The target is ketohydroxyglutarate aldolase from Actinomycetota.

Target sequence: MTHVSVTVDDGHLAALDGVVEGLRARGMQVDQVLDGLGIITGSVPPDAAGGLAAVAGVASVDEQLGVQLPPPDAPVQ

Starting antibody Fv, numbered sequentially along each chain: VH: EVQLVESGGGLVQPGGSLRLSCAASGFTVRDDIMHWVRQAPGKGLEWVAYIIADINIADYADSVKGRFTISADTSKNTAYLQMNSLRAEDTAVYYCARTEIPPGRTELKGMDYWGQGTLVTVSS VL: DIQMTQSPSSLSASVGDRVTITCRASQDIRKYLAWYQQKPGKAPKLLIYSASSLESGVPSRFSGSGSGTDFTLTISSLQPEDFATYYCQQNYGRLFTFGQGTKVEIK

Predicted structure:
């Protein structure tokens, strides 16, 4: 599974449910939907990632290629 | 407790460059939205930029696009604003702020924590 | 860009008064509007998010209403600590535009 972030075009910001359903139909496991901001994050099989851009309302798809940043030094409380 | 501490402000000539830092504690910079917001003396608030470091997404106000770059160093829990080609109208107190990204699908709560600001003066 | 216009620019009121500040968006932003309070020399403080949701720790005399393009912040009974400048701010799409501010002064 590859982590991806999907940016929704301005015309579909009020229709995110349909964009989410389109992404799921292409094999995406959706983790977060940032309403208002129009960003949808999750994971997808690597060979299905290229198909996400064809979903109606998708402006861009960015893949996170397995690089993990270390935790921050400052603890919570 | 959540804290944001800005630093790096100062006096700079037009055309110059300056880098601001926003050191965060009490939350993880990588997981949330980090913003820069500025306020010129006696004026209102102007949003400048945001970054979501976890997914490497950033955006800018038109007034600074192409001149300013927001970034984050998640190992230091710190956000940055690189300001190039500075102009007199960039003179302001620069605040950093965060917006929490809760898990799942939820509404964003706006900028719930702010630093105390750092002054940038661009004078010819 | 989405432009946010507040009115009035300033107002004077007495302790105990009901104060109403309005904010108009240049296009439909649904409910994605926040209100902030700023006192002189201090950073802004979040009051209201999603047009009407009260931030934790904010007194219940503050309330927000509206959707689409027209929004209102109401202070039901003005207190001495409430004189400040108030800003609306949209967070619809990827830009976070502020209104120009409303200064509330106590007579």
């Amino acid at each position: 599974m590859t982590h991806v972030s999907v940016t929704v075009d301005d015309g579909h910001l009020a229709a995110l449910d349909g964009v989410v359903e389109g992404l799921r139909a292409r094999g995406m496991q959706v983790d977060q939907v940032l309403d208002g901001l129009g960003i949808i994050t999750g994971s997808v099989p690597p060979d299905a990632a290229g198909g996400l851009a064809a979903v109606a309302g998708v402006a861009s798809v960015d893949e996170q290629l397995g690089v993990q940043l270390p935790p921050p030094d400052a603890p919570v409380q | 407790e959540v804290q944001l501490v800005e630093s790096g402000g100062g006096l700079v000539q037009p055309g110059g460059s300056l880098r601001l830092s926003c050191a965060a504690s009490g939350f993880t910079v990588r997981d949330d939205i980090m913003h820069w917001v500025r306020q010129a003396p006696g004026k209102g608030l102007e949003w400048v930029a945001y970054i979501i470091a976890d997914i490497n997404i950033a955006d800018y106000a038109d007034s600074v696009k192409g001149r300013f770059t927001i970034s984050a160093d998640t190992s230091k829990n710190t956000a940055y604003l690189q300001m190039n080609s500075l102009r007199a109208e960039d003179t302001a107190v620069y605040y950093c702020a965060r917006t929490e990204i809760p898990p799942g699908r939820t509404e964003l709560k706006g900028m719930d924590y702010w630093g105390q600001g750092t002054l940038v003066t661009v004078s010819s | 860009d989405i432009q946010m216009t507040q009115s009035p620019s300033s107002l004077s009121a007495s302790v105990g008064d009901r104060v109403t500040i309005t904010c108009r968006a240049s296009q439909d932003i649904r409910k994605y509007l926040a209100w902030y309070q700023q006192k002189p020399g201090k950073a802004p403080k979040l009051l209201i998010y999603s047009a009407s949701s009260l931030e934790s720790g904010v007194p219940s005399r503050f309330s927000g209403s509206g959707s689409g393009t027209d929004f209102t912040l109401t202070i039901s009974s003005l207190q001495p600590e409430d004189f400040a400048t108030y800003y609306c701010q949209q967070n619809y799409g990827r830009l976070f535009t502020f209104g120009q501010g409303t200064k509330v002064e106590i007579k």

All structures here, and all verdicts on whether a mutation strengthens, weakens or preserves binding, are computed rather than measured.

The first design changes VH Phe27 to Gln, Gly104 to Ala and Arg105 to Lys, plus VL Arg30 to Tyr, and is a poorer predicted binder than the start. Arg105 forms salt bridges with target Asp17 and Asp35, whereas lysine keeps only the first. Tyr30 loses arginine's hydrogen bond to the target Leu13 backbone, and the pose shifts. No single mutation can be blamed.

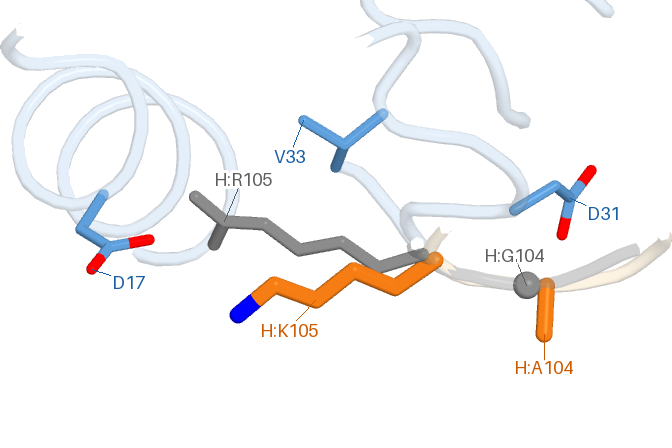
VH Arg105 to Lys and Gly104 to Ala near target Asp17, Asp31 and Val33, with the old binder overlaid on the new pose (old side chains gray, new orange, target blue). Here and below, any dashes link polar atoms that lie close in one sampled model; only those that persist from model to model count as bonds in the text.

Changing VH Pro102 to Trp is predicted to improve binding. Both residues only graze target Gln32, but VH Gly104 gains a backbone hydrogen bond with target Asp31, and VL Tyr32 bonds to target Asp35. Removing proline's constraint may let CDR-H3 settle better. This design becomes the parent, the best so far and the base for further mutations.

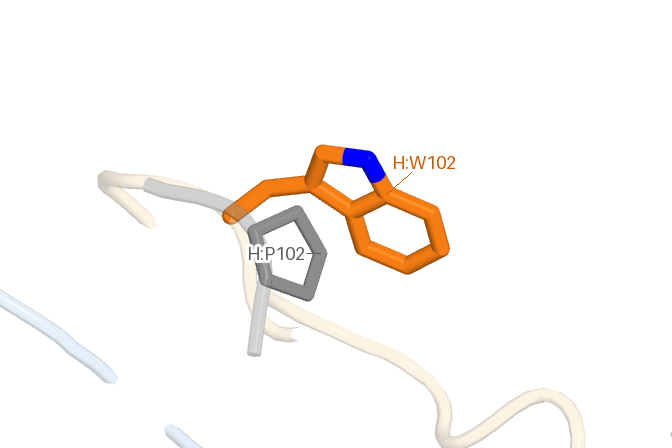
VH Pro102 to Trp, with no target residue near enough to draw.

With VH Ile101 to Met and Glu107 to Val, plus VL Tyr32 to Phe and Tyr92 to Ser, the modelled interaction gets much weaker. Phe32 lacks the hydroxyl that bonds to target Asp35, and the small Ser92 gives up packing against target Leu13. The pose moves, and VH Gly104 loses its bond to target Asp31. These losses may add up.

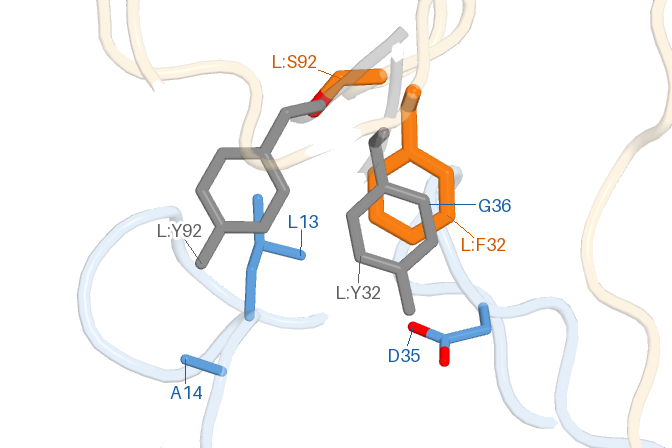
VL Tyr32 to Phe and Tyr92 to Ser near target Leu13, Asp35 and Gly36.

Pairing VH Ile101 to Leu with VL Gly93 to Tyr is predicted to impair binding. Leu101 retains little of isoleucine's contact with target Leu34. Tyr93 rests against target Leu13, but the backbone bond to target Gly36 passes to VL Arg94, and VL Arg30 loses its contacts. A ring may crowd a spot suited to glycine.

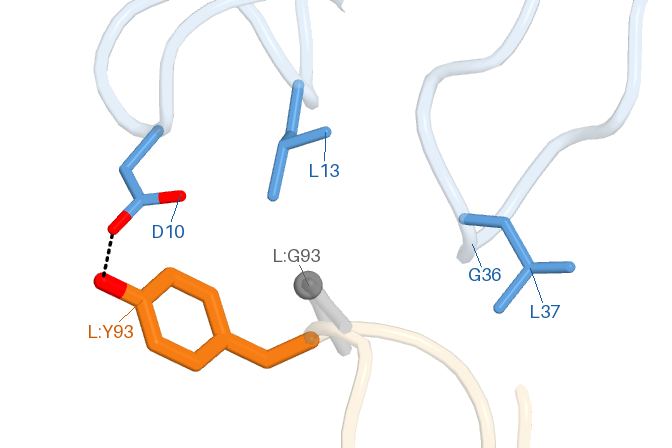
VL Gly93 to Tyr near target Leu13, Gly36 and Leu37.

For VH Leu108 to Phe, the predicted effect is negative. Either side chain lies against target Leu37, but VL Tyr32 loses its bond to target Asp35. The rigid ring is perhaps too bulky here.

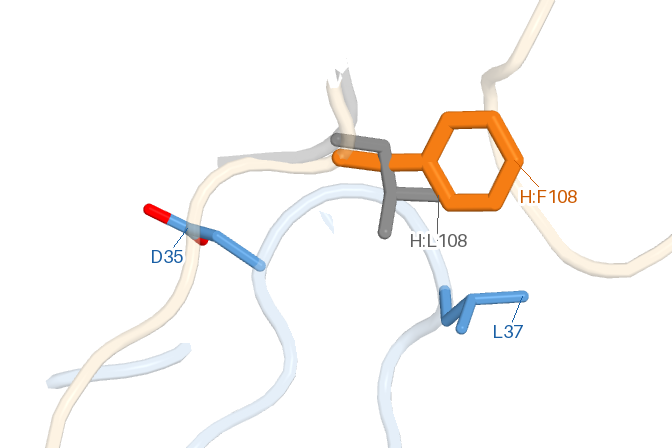
VH Leu108 to Phe beside target Asp35 and Leu37.

VH Pro103 to Phe with Leu108 to His is predicted to be harmful. Phe103 makes fuller contact with target Asp31, and His108 still meets target Leu37, but the VL Tyr32 bond disappears again. This fits a dislike of aromatic rings at 108, although Phe103 could contribute.

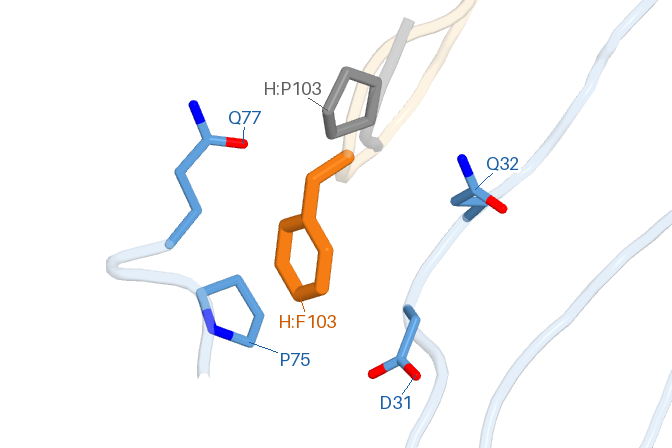
VH Pro103 to Phe near target Asp31, Gln32 and Pro75.

VH Leu108 to Val leaves predicted binding about the same. It trades contact with target Leu37 for packing against Leu34 and a backbone bond with Asp35. A smaller residue seems tolerated, but the parent stays.

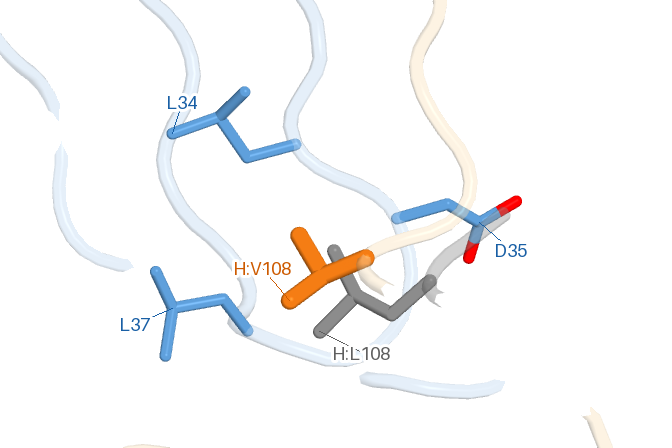
VH Leu108 to Val among target Leu34, Asp35 and Leu37.

Mutating VH Arg105 to Gln gives a far poorer predicted binder. Neutral glutamine contacts target Val33 and Leu34 but cannot form the salt bridges to Asp17 and Asp35. Its neighbours VH Gly104 and Thr106 also lose backbone bonds to the target. The arginine's charge therefore appears to anchor the loop against this acidic patch.

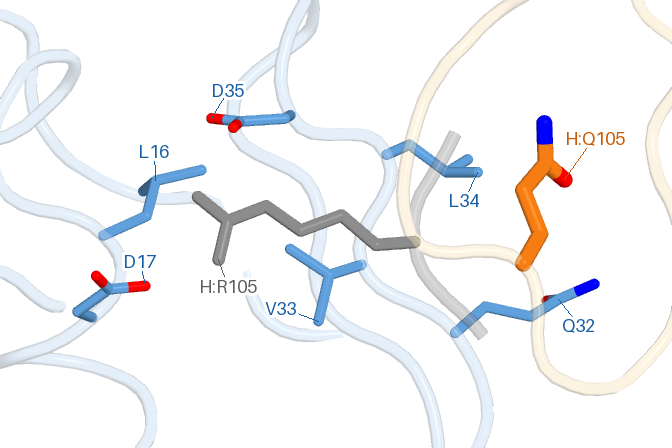
VH Arg105 to Gln near target Asp17, Val33, Leu34 and Asp35.

VL Arg30 to Leu is predicted to be harmless, though no improvement on the parent. Leucine keeps the contact with target Ala14 and drops the hydrogen bond to Leu13. VL Tyr32 also loses its bond to target Asp35, suggesting that neither bond is essential and that the latter alone does not explain the results at VH 108.

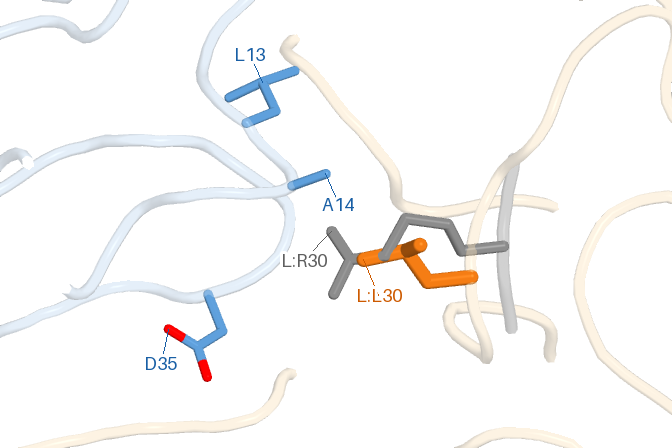
VL Arg30 to Leu near target Leu13, Ala14 and Asp35.

With VH Thr106 to Asn and Leu108 to Pro, the modelled interaction gets stronger. Asn106 preserves the backbone bonds to target Val33 and Asp35 and adds packing against Leu34. Pro108 leaves target Leu37 for Asp35 and may stiffen the loop in a useful shape. The credit cannot be divided, and both mutations enter the parent despite lost hydrogen bonds from VL Arg30 and Tyr32.

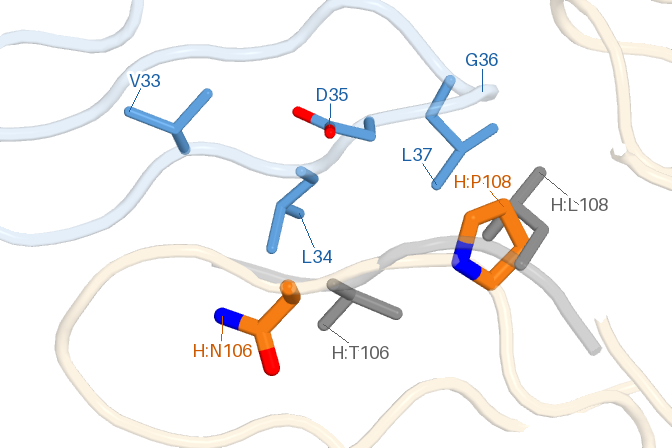
VH Thr106 to Asn and Leu108 to Pro along target Val33 through Leu37.

Combining VH Tyr50 to Trp, Ile52 to Ser and Gly104 to Ser with VL Arg94 to Ser is predicted to impair binding severely. The complex cannot be modelled reliably, so the new contacts are unknown. In the parent, Tyr50 meets target Leu37, Gly104 bonds to target Asp31 and Val33, and Arg94 forms a salt bridge with target Asp10 and bonds to the backbone of Val8 and Leu37. Disturbing any of these could matter.

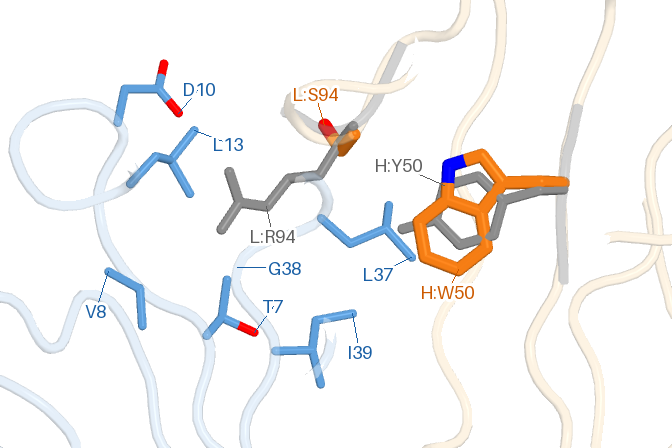
VL Arg94 to Ser and VH Tyr50 to Trp, overlaid on the parent's pose near target Val8, Asp10 and Leu37.

The predicted effect of VH Asp54 to Ser with Ile57 to Arg is neutral. Position 54 stays peripheral, while Arg57 exchanges packing against target Ile39 for hydrogen bonds to Ser5 and Thr7 and a salt bridge with Asp62. These may only repay the lost packing and the cost of shedding water. The parent is retained.

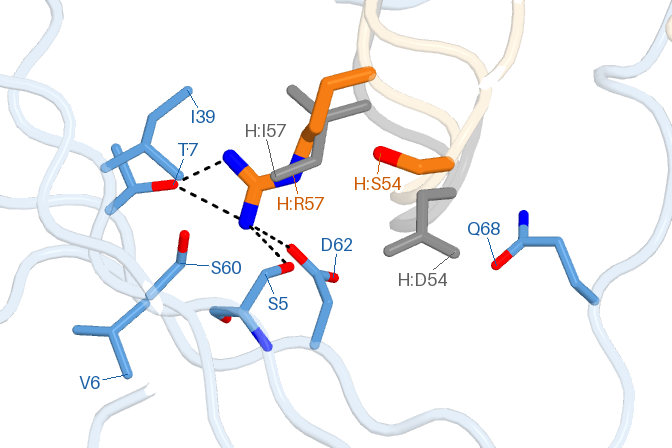
VH Ile57 to Arg and Asp54 to Ser near target Ser5, Thr7, Ile39 and Asp62.

VL Gly93 to Ser with Phe96 to Leu yields a poorer predicted binder. Ser93 loses the backbone bond to target Gly36, and Leu96 scarcely reaches target Leu37, which the ring had covered. Either loss could be responsible; glycine may permit a backbone shape that other residues resist.

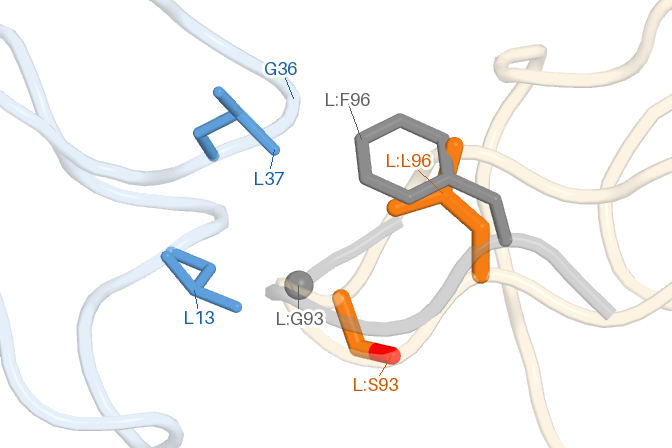
VL Gly93 to Ser and Phe96 to Leu near target Gly36 and Leu37.

VH Tyr50 to Glu together with VL Tyr32 to Phe is predicted to be very harmful. Glu50 abandons target Leu37 and the pose shifts, while Phe32 still lies against target Gly36. Placing a charge beside a hydrophobic leucine is a plausible cause, but Phe32 has now appeared in two large predicted losses and cannot be cleared.

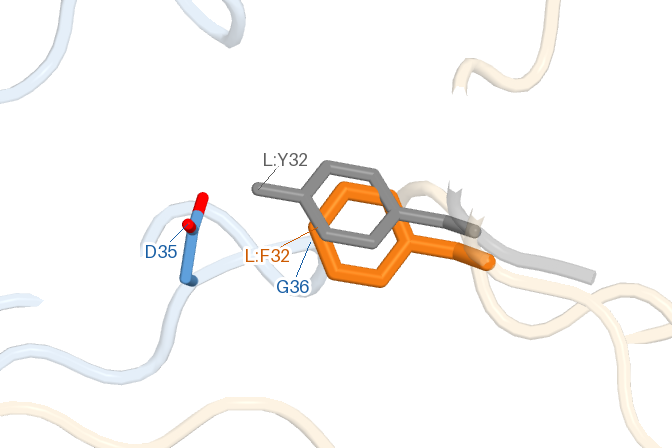
VL Tyr32 to Phe beside target Asp35 and Gly36.

A design with VH Asp54 to Ser, Ile57 to Arg and Glu100 to Lys, plus VL Leu95 to Ile, is a better predicted binder and becomes the parent. Arg57 now bonds to target Thr7 while keeping contact with Ile39, and VL Arg94 gains packing against Thr7. The first two mutations were neutral as a pair, which points to Lys100, Ile95 or the combination. Neither of those residues steadily touches the target, so the contacts leave their role unexplained.

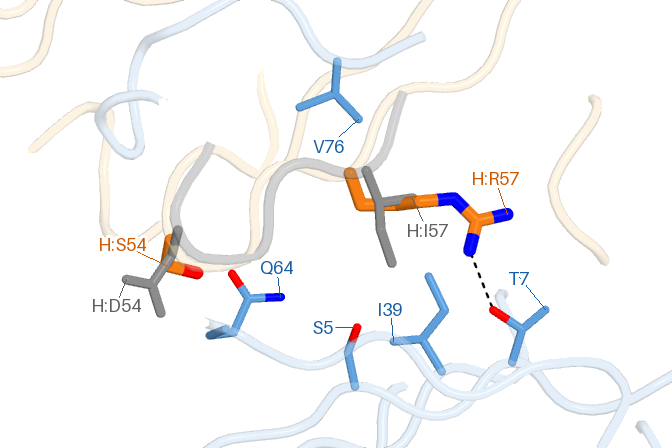
VH Ile57 to Arg and Asp54 to Ser near target Thr7, Ile39 and Gln64.

Changing VH Tyr50 to Phe makes little difference to predicted binding, and the parent stands. Both rings sit against target Leu37, suggesting that the hydroxyl is dispensable.

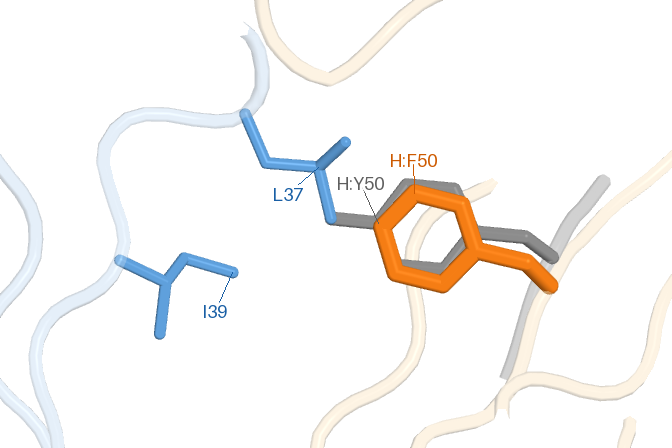
VH Tyr50 to Phe beside target Leu37 and Ile39.

The best design overall carries VH Ser54, Arg57, Lys100, Trp102, Asn106 and Pro108, with VL Ile95. It is a far better predicted binder than the start, and its interface is modelled with confidence.

Final sequence: VH: EVQLVESGGGLVQPGGSLRLSCAASGFTVRDDIMHWVRQAPGKGLEWVAYIIASINRADYADSVKGRFTISADTSKNTAYLQMNSLRAEDTAVYYCARTKIWPGRNEPKGMDYWGQGTLVTVSS VL: DIQMTQSPSSLSASVGDRVTITCRASQDIRKYLAWYQQKPGKAPKLLIYSASSLESGVPSRFSGSGSGTDFTLTISSLQPEDFATYYCQQNYGRIFTFGQGTKVEIK

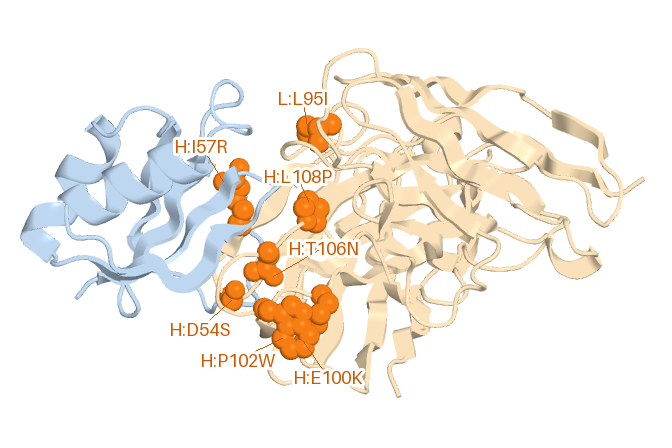
The final complex, with the target pale blue, the binder pale orange and mutated side chains as orange spheres.

Against this target, the predictions favor a CDR-H3 whose backbone, at VH Gly104 and Asn106, pairs with target Asp31, Val33 and Asp35. The clearest side-chain preference is arginine at VH 105, bridging target Asp17 and Asp35. Tryptophan is preferred to proline at VH 102, and compact residues to aromatic ones at VH 108. Target Leu34 and Leu37 suit hydrophobic partners: VH Ile101, a ring at VH 50 and VL Phe96. On evidence from combined mutations only, the predictions also favor keeping VL Tyr92 against target Leu13, VL Gly93 and Tyr32 at target Gly36, and VL Arg94 at target Asp10. They disfavor neutralizing VH 105 and, less certainly, enlarging the interface glycines or putting smaller or charged residues in place of the rings around target Leu37.